# Side-chain swaps in a helical minibinder against ArlR

The chosen site on the response regulator ArlR, from Bacillota, posed a mixed chemical problem. Small nonpolar side chains on its helices lay beside a loop carrying proline and phenylalanine, with acidic residues around the edges. A binder had to cover this oily surface while accommodating the neighboring negative charges.

Target sequence: MRVLIVEDHIDVASVIEAALLDERFETEVCHNGRTGLERALDASYDVMILDIMLPDVSGHYVLKEIRKAGLTTPVLFLTARDSVEDRVIGLDYGADDYLTKPFDVAELLARVRALSRRKGSIFQEDQIAYRRIRMSPQAHDAFVDKNPLHLTVKEYELLEYFLVNAEQILTRQQIFYRVWGFNSDSGSAVVDVYVHYVRKKLALYGCDDYVQTVRGVGFMLKES

Starting binder, 64 residues: NDFDESNFTPKEKRFAELQRQLKRVYKEEGKSSTSQYFFQILEMMAKKSPKLMRLYKRFLKKLQ

Modelled complex:
């Protein structure tokens, strides 16, 4: 497993490198965006750790160029801010995960390990998908194009069930048993609440109308 | 600097280098985000090795 680290702060880069070496990763360190981009295009890496704030170009630019070149290398952004704007920009360019500075070193390692498991993404051709929506069992989340929805456990299970049964009407009772099980004390009205939650997250990317209400029956996933 | 490194494994040499880096950072910045990263990695490595734990404890005494 080989990791490219793009971080201009020498001490931070040294810590990240030491942590990865202790976990038996191979590493390469770059201290600016252009060098990081050149290395990412010239060699093969299993994960890339990329600071957004670099001295020459933004990490967003580097990711954009990597994706334009057709590379699917998993990218973990390091960011000084947890702002909605930075998340939206990263989602538009297809970032795989974010970590806010200051970060916990153990958490960084856990995220790198999770992203490195995505190396088998070629098997993702059998992945559950419908139009712009794709499920990711590895992330326990879904994506519209390349943007994560940040689903809760129940929202993930609900959307997965819709995608597996795309263009089929699912009754409230079918959805309830599938997602909440036979032993839940919740009533089937909880289904409507969670359909609303999923629609709201899909609306961020213009896909809320994919989940259609079938009056008196239930719901259906279908692009209009 | 207080320890004979001539027989250190590569991991032990990295540990010693991280301690030197932390000493510099701590002198310049005190308790900072950067110094906290070094404390975290050093503690993670020391937990895995009794020898590194002894070296770490001696290092901490010198930092105050």
């Amino acid at each position: 497993m080989r990791v490219l680290i793009v971080e201009d702060h020498i001490d931070v880069a040294s810590v990240i490198e030491a942590a990865l070496l202790d976990e038996r990763f191979e590493t390469e360190v770059c201290h600016n965006g252009r060098t990081g981009l050149e290395r990412a295009l010239d060699a093969s890496y299993d994960v890339m750790i990329l600071d957004i704030m670099l001295p020459d170009v933004s990490g967003h630019y580097v990711l954009k160029e990597i994706r334009k070149a057709g590379l699917t290398t998993p990218v973990l952004f390091l960011t000084a801010r947890d702002s909605v704007e930075d998340r939206v920009i990263g989602l538009d360019y297809g970032a795989d995960d974010y970590l806010t500075k200051p970060f916990d070193v153990a958490e960084l390692l856990a995220r790198v390990r999770a992203l490195s498991r995505r190396k088998g993404s070629i098997f993702q051709e059998d992945q559950i998908a419908y139009r712009r929506i794709r499920m990711s069992p590895q992330a326990h989340d879904a994506f519209v194009d390349k943007n994560p929805l940040h689903l809760t456990v129940k929202e993930y299970e609900l959307l997965e069930y819709f995608l597996v049964n795309a263009e089929q009407i699912l009754t409230r009772q079918q959805i309830f048993y599938r997602v909440w099980g036979f032993n839940s004390d919740s009533g089937s009205a909880v289904v409507d609440v969670y359909v609303h939650y999923v629609r709201k997250k899909l609306a961020l990317y213009g896909c809320d109308d994919y989940v259609q209400t079938v009056r008196g029956v239930g719901f259906m996933l279908k692009e209009s | 600097n207080d320890f004979d490194e001539s027989n250190f494994t590569p991991k032990e040499k990295r540990f010693a280098e991280l301690q030197r880096q932390l000493k510099r950072v701590y002198k310049e910045e005190g308790k900072s985000s950067t110094s906290q990263y070094f404390f975290q990695i050093l503690e993670m490595m020391a937990k895995k090795s009794p020898k590194l734990m002894r070296l770490y404890k001696r290092f901490l005494k010198k930092l105050q």

All structures and effects on binding reported here came from computation, and none was measured in an experiment.

The starting binder presented two helices. On the first, Lys11 and Arg24 formed salt bridges with the target's Asp22 and Asp11, respectively, and Gln21 hydrogen-bonded to the target's Ser14. The second laid Tyr37, Phe38, Ile41 and Met44 against the nonpolar surface, while its Lys48 paired with the target's Asp22 and Glu23.

## 1. Val25Gly

In the Val25Gly variant, the predicted bond with the target was stronger than in the starting design. Val25, on the binder's first helix, had only grazed the target's Asp11, and glycine made no lasting contact. Since glycine added no interaction and generally destabilizes helices, the contacts did not explain the gain. This variant became the current lead.

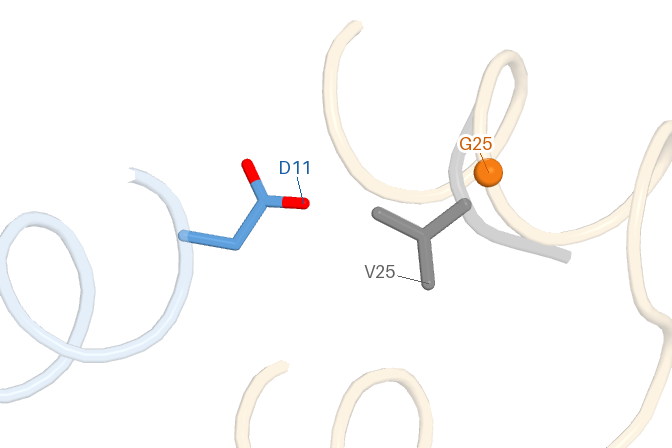
Val25Gly beside the target's Asp11, with the old side chain in gray, the new one in orange and target residues in blue. Dashes in these pictures mark polar contacts in a single prediction; the text counts only contacts that most of the models share.

## 2. Glu17Lys/Ser33Glu

Glu17Lys/Ser33Glu yielded a binder predicted to grip the target more firmly than the current lead. Position 17, on the first helix, made no sustained contact as either residue. On the second helix, Glu33 rested against the target's Pro102 as serine had, and the binder's Gln21 gained a hydrogen bond to the target's Asp11. Lysine might have suited the acidic site better at long range, but neither swap was tested alone. Both were carried forward.

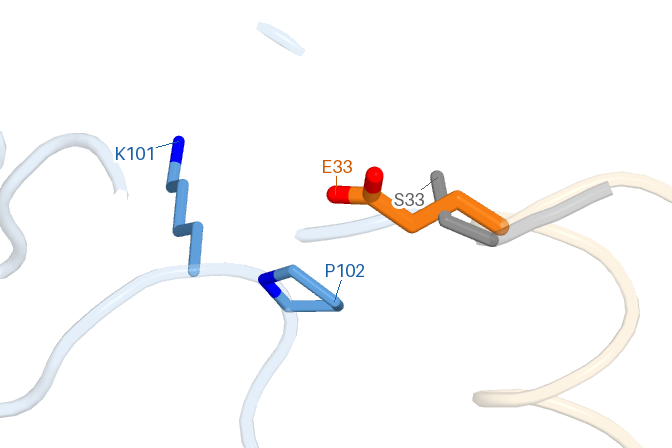
Ser33Glu near the target's Lys101 and Pro102.

## 3. Phe38Leu

With Phe38Leu, the modelled complex seemed far more loosely bound than the current lead's. Phe38, on the second helix, had lain against the target's Asp11 and Val15, whereas leucine reached only Val15. The binder's Ile41 also lost touch with Val15, although its Met45 gained contact with the target's Asp22. The smaller side chain probably covered this patch less completely than the ring. Phe38 was retained.

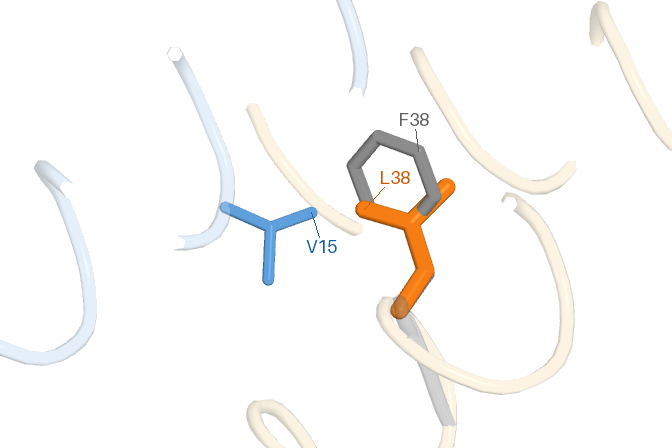
Phe38Leu at the target's Val15, with the old binder laid onto the new pose.

## 4. Phe38Ile

Phe38Ile amounted to a large downgrade in predicted binding. Isoleucine likewise kept the target's Val15 and lost Asp11. The binder's Tyr37 and Ile41 picked up the target's Val105, but Ile41 left the target's Ala18, and Gln21 lost its hydrogen bond to the target's Ser14. Together, the two aliphatic swaps suggested that position 38 needed the reach and flat shape of a ring as well as hydrophobicity. The current lead was unchanged.

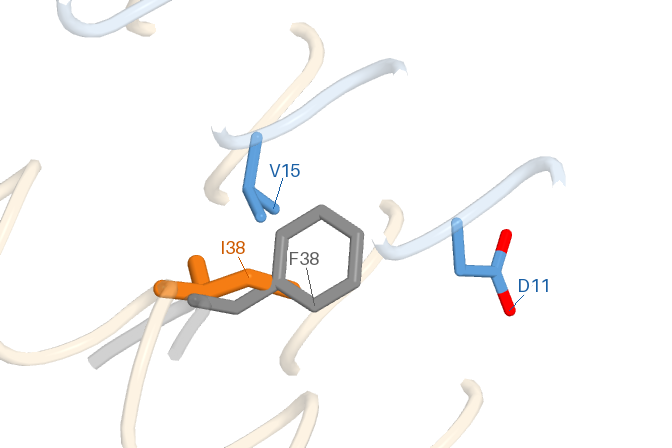
Phe38Ile beside the target's Asp11 and Val15.

## 5. Thr34His

In the Thr34His variant, the computed association was weaker than in the current lead. Thr34, on the second helix, had sat against the target's Asp11. Histidine instead touched the target's His9 and hydrogen-bonded to it. That bond apparently did not repay the lost contact, perhaps because an exposed hydrogen bond competes with water. The swap was dropped.

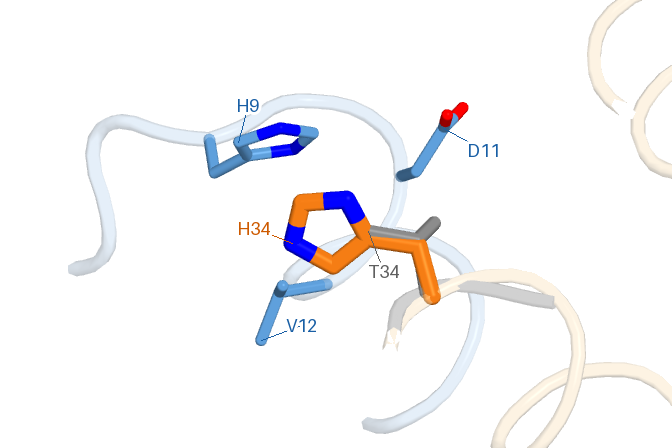
Thr34His among the target's His9, Asp11 and Val12.

## 6. Ile41Val

Ile41Val gave a binder expected to hold the target about as firmly as the current lead. Valine preserved isoleucine's contacts with the target's Val15, Ala18 and Ala19 and added Val105. Elsewhere, the binder's Met45 met the target's Asp22, while Thr34 and Met44 lost the target's Asp11 and Val105, respectively. Either branched nonpolar side chain appeared to suit this patch, with gains and losses roughly balanced. Ile41 stayed.

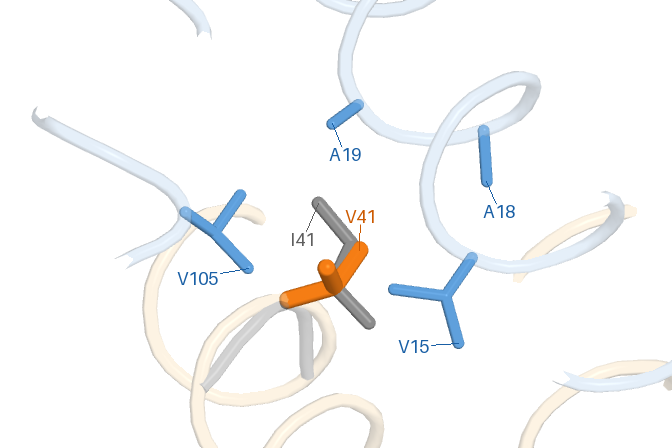
Ile41Val facing the target's Val15, Ala18, Ala19 and Val105.

## 7. Arg24Trp

With Arg24Trp, the complex was predicted to be more loosely bound. In the current lead, Arg24 on the first helix no longer held its original salt bridge, and tryptophan found no steady partner either. Direct contacts therefore did not account for the loss, although removing a positive charge near the target's Asp11 might have weakened a longer-range attraction. Arginine was kept.

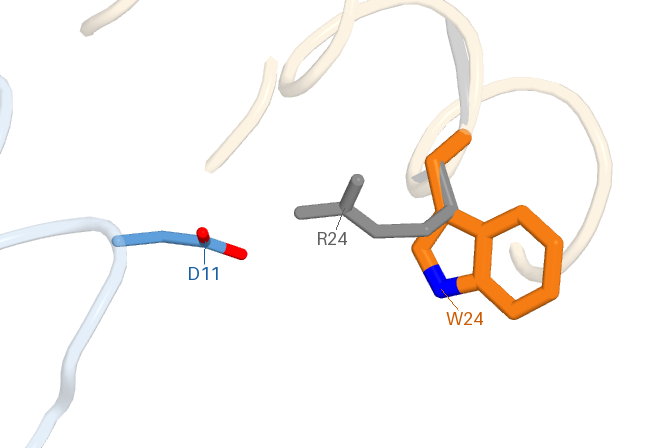
Arg24Trp near the target's Asp11.

## 8. Lys11Arg/Ile41Lys

Lys11Arg/Ile41Lys was a severe downgrade to predicted binding. The complex could not be modelled reliably, so no new contacts could be assigned. The binder's Lys11 had paired with the target's Asp22, a role arginine could in principle fill. Ile41 had covered the target's Val15, Ala18 and Ala19, where burying a charge would probably be costly. Ile41Lys was thus the likelier cause, though it was not isolated. Neither swap was kept.

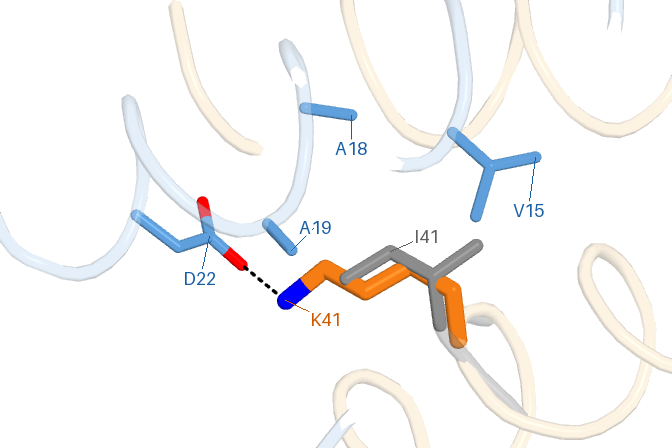
Ile41Lys with the target's Val15, Ala18, Ala19 and Asp22.

## 9. Arg24Asn/Glu33Arg

In the Arg24Asn/Glu33Arg variant, the predicted bond was weaker than in the current lead. Asn24, like the arginine before it, had no stable target contact, and Arg33 gave up the contact that glutamate had made with the target's Pro102. That loss, the removal of charge at position 24 or a new positive charge near the target's Lys101 could each have contributed. The pair was discarded.

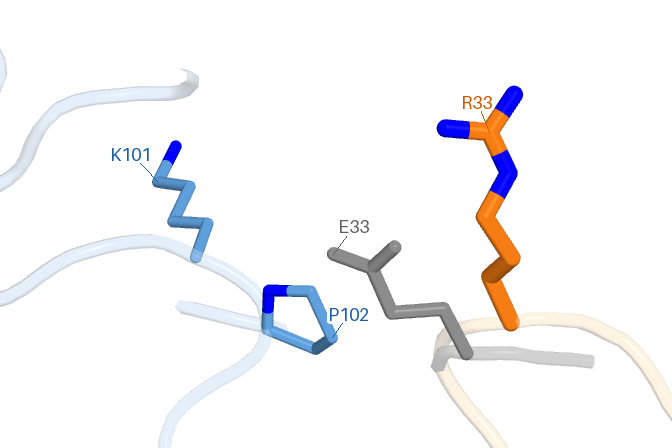
Glu33Arg near the target's Lys101 and Pro102.

## 10. Tyr37Arg/Gln40Ala

Tyr37Arg/Gln40Ala produced a binder predicted to grip far less firmly than the current lead, and no trustworthy binding geometry emerged. Tyr37 had nestled among the target's Val12, Val15, Pro102 and Phe103 and hydrogen-bonded to the Phe103 backbone. Gln40 had touched the target's Val105 and bonded to its backbone. Arginine was a poor chemical match for the nonpolar surroundings, and alanine has no side-chain group for hydrogen bonding, but their effects could not be separated. Both original residues remained.

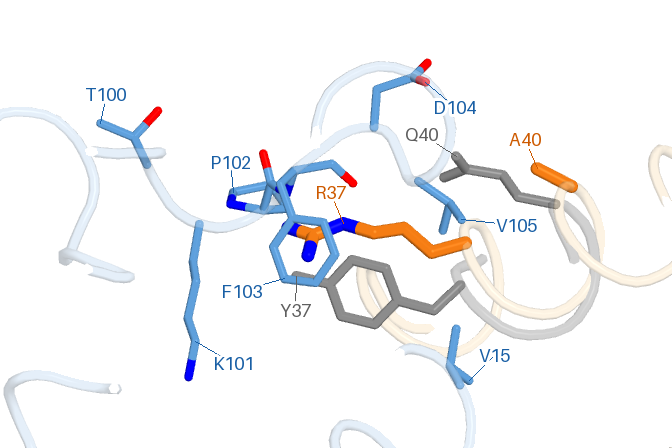
Tyr37Arg/Gln40Ala near the target's Val15 and the stretch from Thr100 to Val105, with the variant laid onto the earlier design's pose.

## 11. Gln40Phe/Ile41Val

With Gln40Phe/Ile41Val, the modelled complex seemed much looser. Phe40 lay against the target's Val105 and Ala106 but could not reproduce glutamine's hydrogen bond to the Val105 backbone. Val41 made the same contacts as in variant 6, and the binder's Met44 moved from the target's Val105 to Ala19 and Asp22.

Because Ile41Val alone had been about neutral in the same background, the loss pointed to Gln40Phe. Added nonpolar contact apparently could not make up for leaving a backbone group without its partner. The current lead stood.

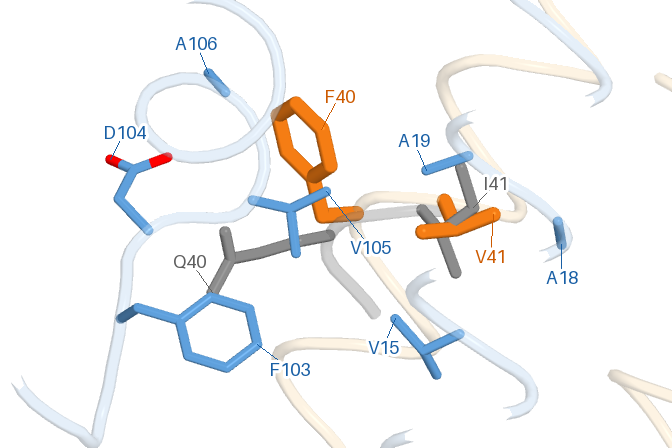
Gln40Phe/Ile41Val against the target's Val15, Ala18, Ala19 and the stretch from Phe103 to Ala106.

## 12. Gly25Val

Gly25Val proved an upgrade to predicted binding. The restored valine again brushed the target's Asp11. The binder's Arg24 regained its salt bridge with that aspartate, while Gln21 lost its hydrogen bond to it. Valine might have steadied the helix and so positioned Arg24.

The opposite swap had also been favorable in variant 1, before Lys17 and Glu33 were present. The preference therefore either depended on context or partly reflected variability in the predictions. This variant became the current lead.

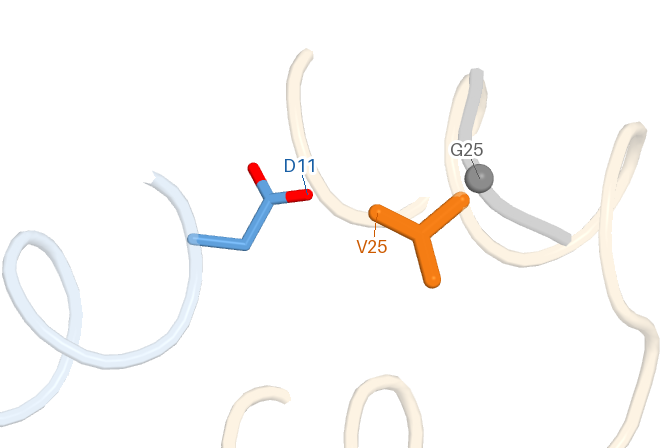
Gly25Val beside the target's Asp11.

## 13. Thr9Asn

In the Thr9Asn variant, the computed bond was about as strong as in the current lead. The binder's position 9 lay in a loop away from the target, and neither residue made a lasting contact. Exchanging small polar side chains there plausibly left the interface undisturbed. The swap was not adopted.

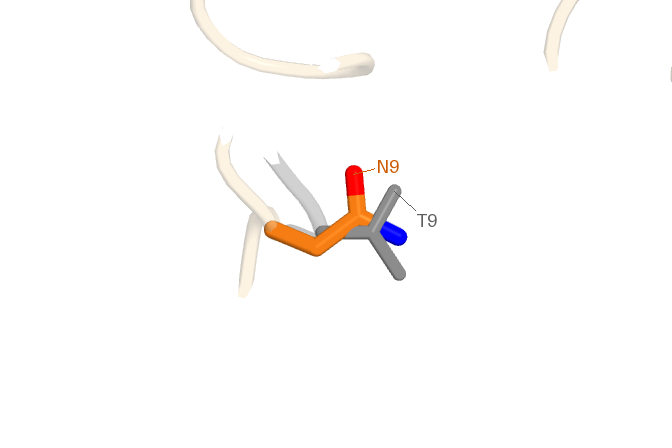
Thr9Asn, with no target residue close enough to be drawn.

## 14. Phe3Asp

Phe3Asp yielded a binder expected to grip about as firmly as the current lead. Neither side chain engaged the target from this loop near the binder's N-terminus. Distance from the interface probably explained why even a change from aromatic to acidic mattered so little. Phe3 was left in place.

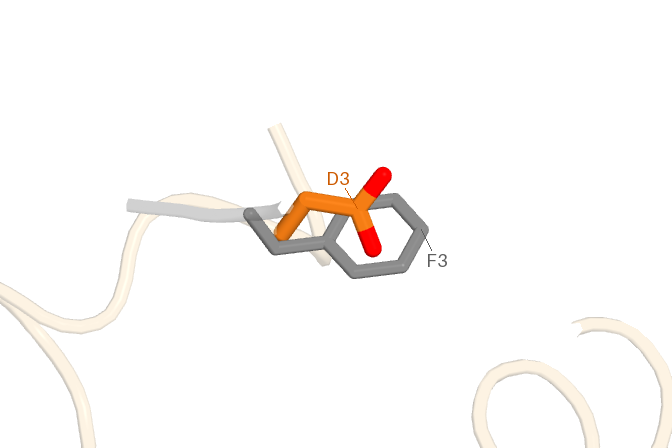
Phe3Asp, with no target residue near enough to be shown.

## 15. Glu33Gln/Ile41Glu

With Glu33Gln/Ile41Glu, the predicted complex was far more loosely bound. Gln33 preserved the contact with the target's Pro102. Glu41 kept the target's Ala19 but lost Val15 and Ala18, and it brought a negative charge close to the target's Asp22. The binder's Val25 also replaced Thr34 against the target's Asp11. Lost nonpolar coverage and repulsion at position 41 offered the likeliest explanation, consistent with variant 8, although the swaps were not separated. Neither was carried forward.

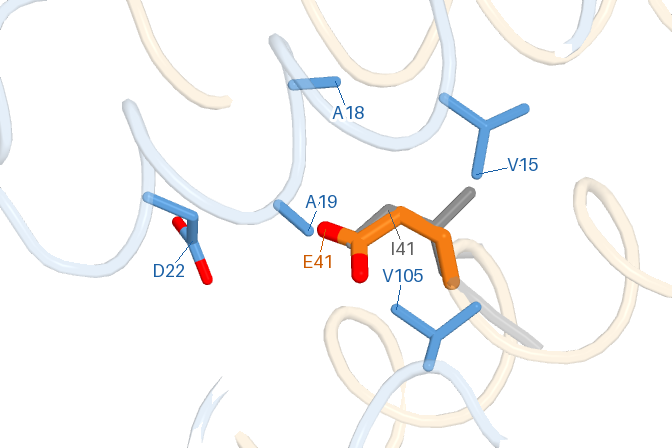
Ile41Glu among the target's Val15, Ala18, Ala19, Asp22 and Val105.

## 16. Tyr37Met

Tyr37Met was a downgrade to modelled binding. Methionine still touched the target's Val12, Val15 and Phe103, but it lost Pro102 and the hydrogen bond to the Phe103 backbone. A flexible nonpolar chain thus appeared to do only part of the work of tyrosine, which supplied both a broad ring and a hydroxyl. Tyr37 was retained.

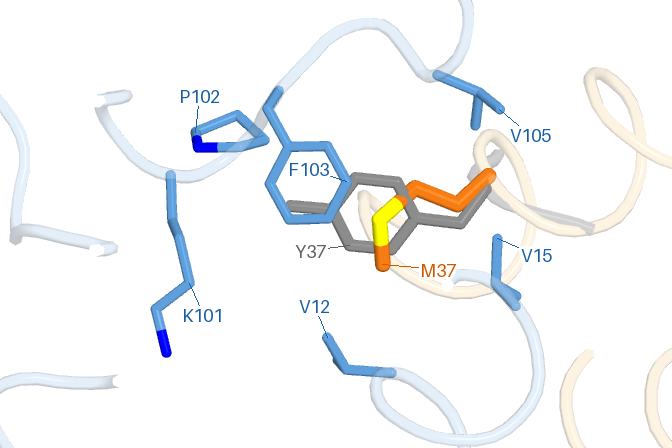
Tyr37Met beside the target's Val12, Val15, Pro102 and Phe103.

## 17. Gln21Asn/Glu33Pro

In the Gln21Asn/Glu33Pro variant, predicted binding roughly matched the current lead's. The shorter Asn21 only skimmed the target's Ser14, to which glutamine had hydrogen-bonded, while Pro33 maintained contact with the target's Pro102. Neither that bond nor the charge at position 33 seemed essential, though opposing effects might have cancelled. The pair was not adopted.

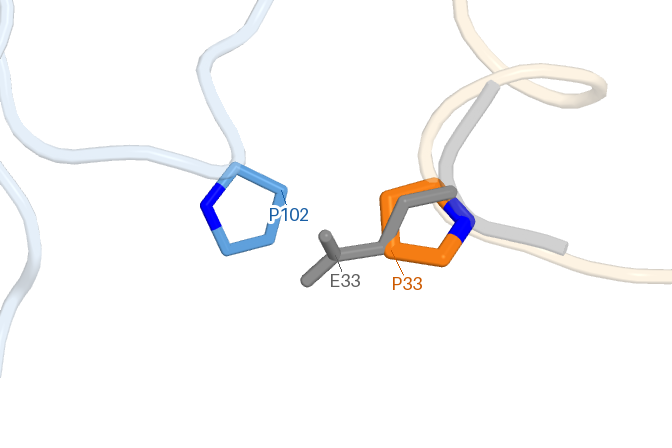
Glu33Pro next to the target's Pro102.

## The best design and the preferences of the site

The best design overall was variant 12. It differed from the start only by Glu17Lys/Ser33Glu, since position 25 had returned to valine. Its interface was modelled with confidence, and its predicted binding was far better than the starting design's.

Final binder: NDFDESNFTPKEKRFAKLQRQLKRVYKEEGKSETSQYFFQILEMMAKKSPKLMRLYKRFLKKLQ

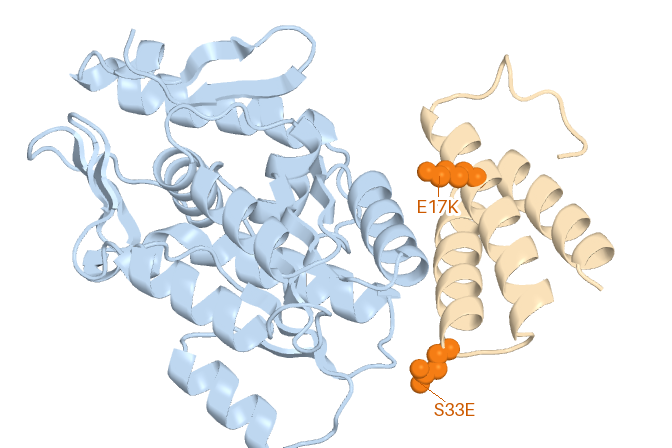
The whole final complex, with the target in pale blue, the binder in pale orange and side chains that differ from the start as orange spheres.

The predictions favored an interface carried by the binder's second helix. They preferred tyrosine at position 37, spanning the target's Val12, Val15, Pro102 and Phe103 and bonding to the loop backbone, and phenylalanine at 38 over the target's Asp11 and Val15. Position 40 was best served by glutamine bonded to the target's Val105 backbone, and position 41 by isoleucine or valine over the target's Val15, Ala18 and Ala19.

At the edges, the predictions favored threonine over histidine at 34 and arginine at 24, near the target's Asp11. Lys17 and Glu33 were supported only as a pair. The binder's Lys11 and Lys48 remained paired with the acidic rim, though neither was tested alone, and the swaps at loop positions 3 and 9 made little difference.

The changes to avoid, on these predictions, were aliphatic replacements for the rings at 37 and 38, a nonpolar ring in place of Gln40 and, on evidence from paired swaps, charged side chains at 37 or 41.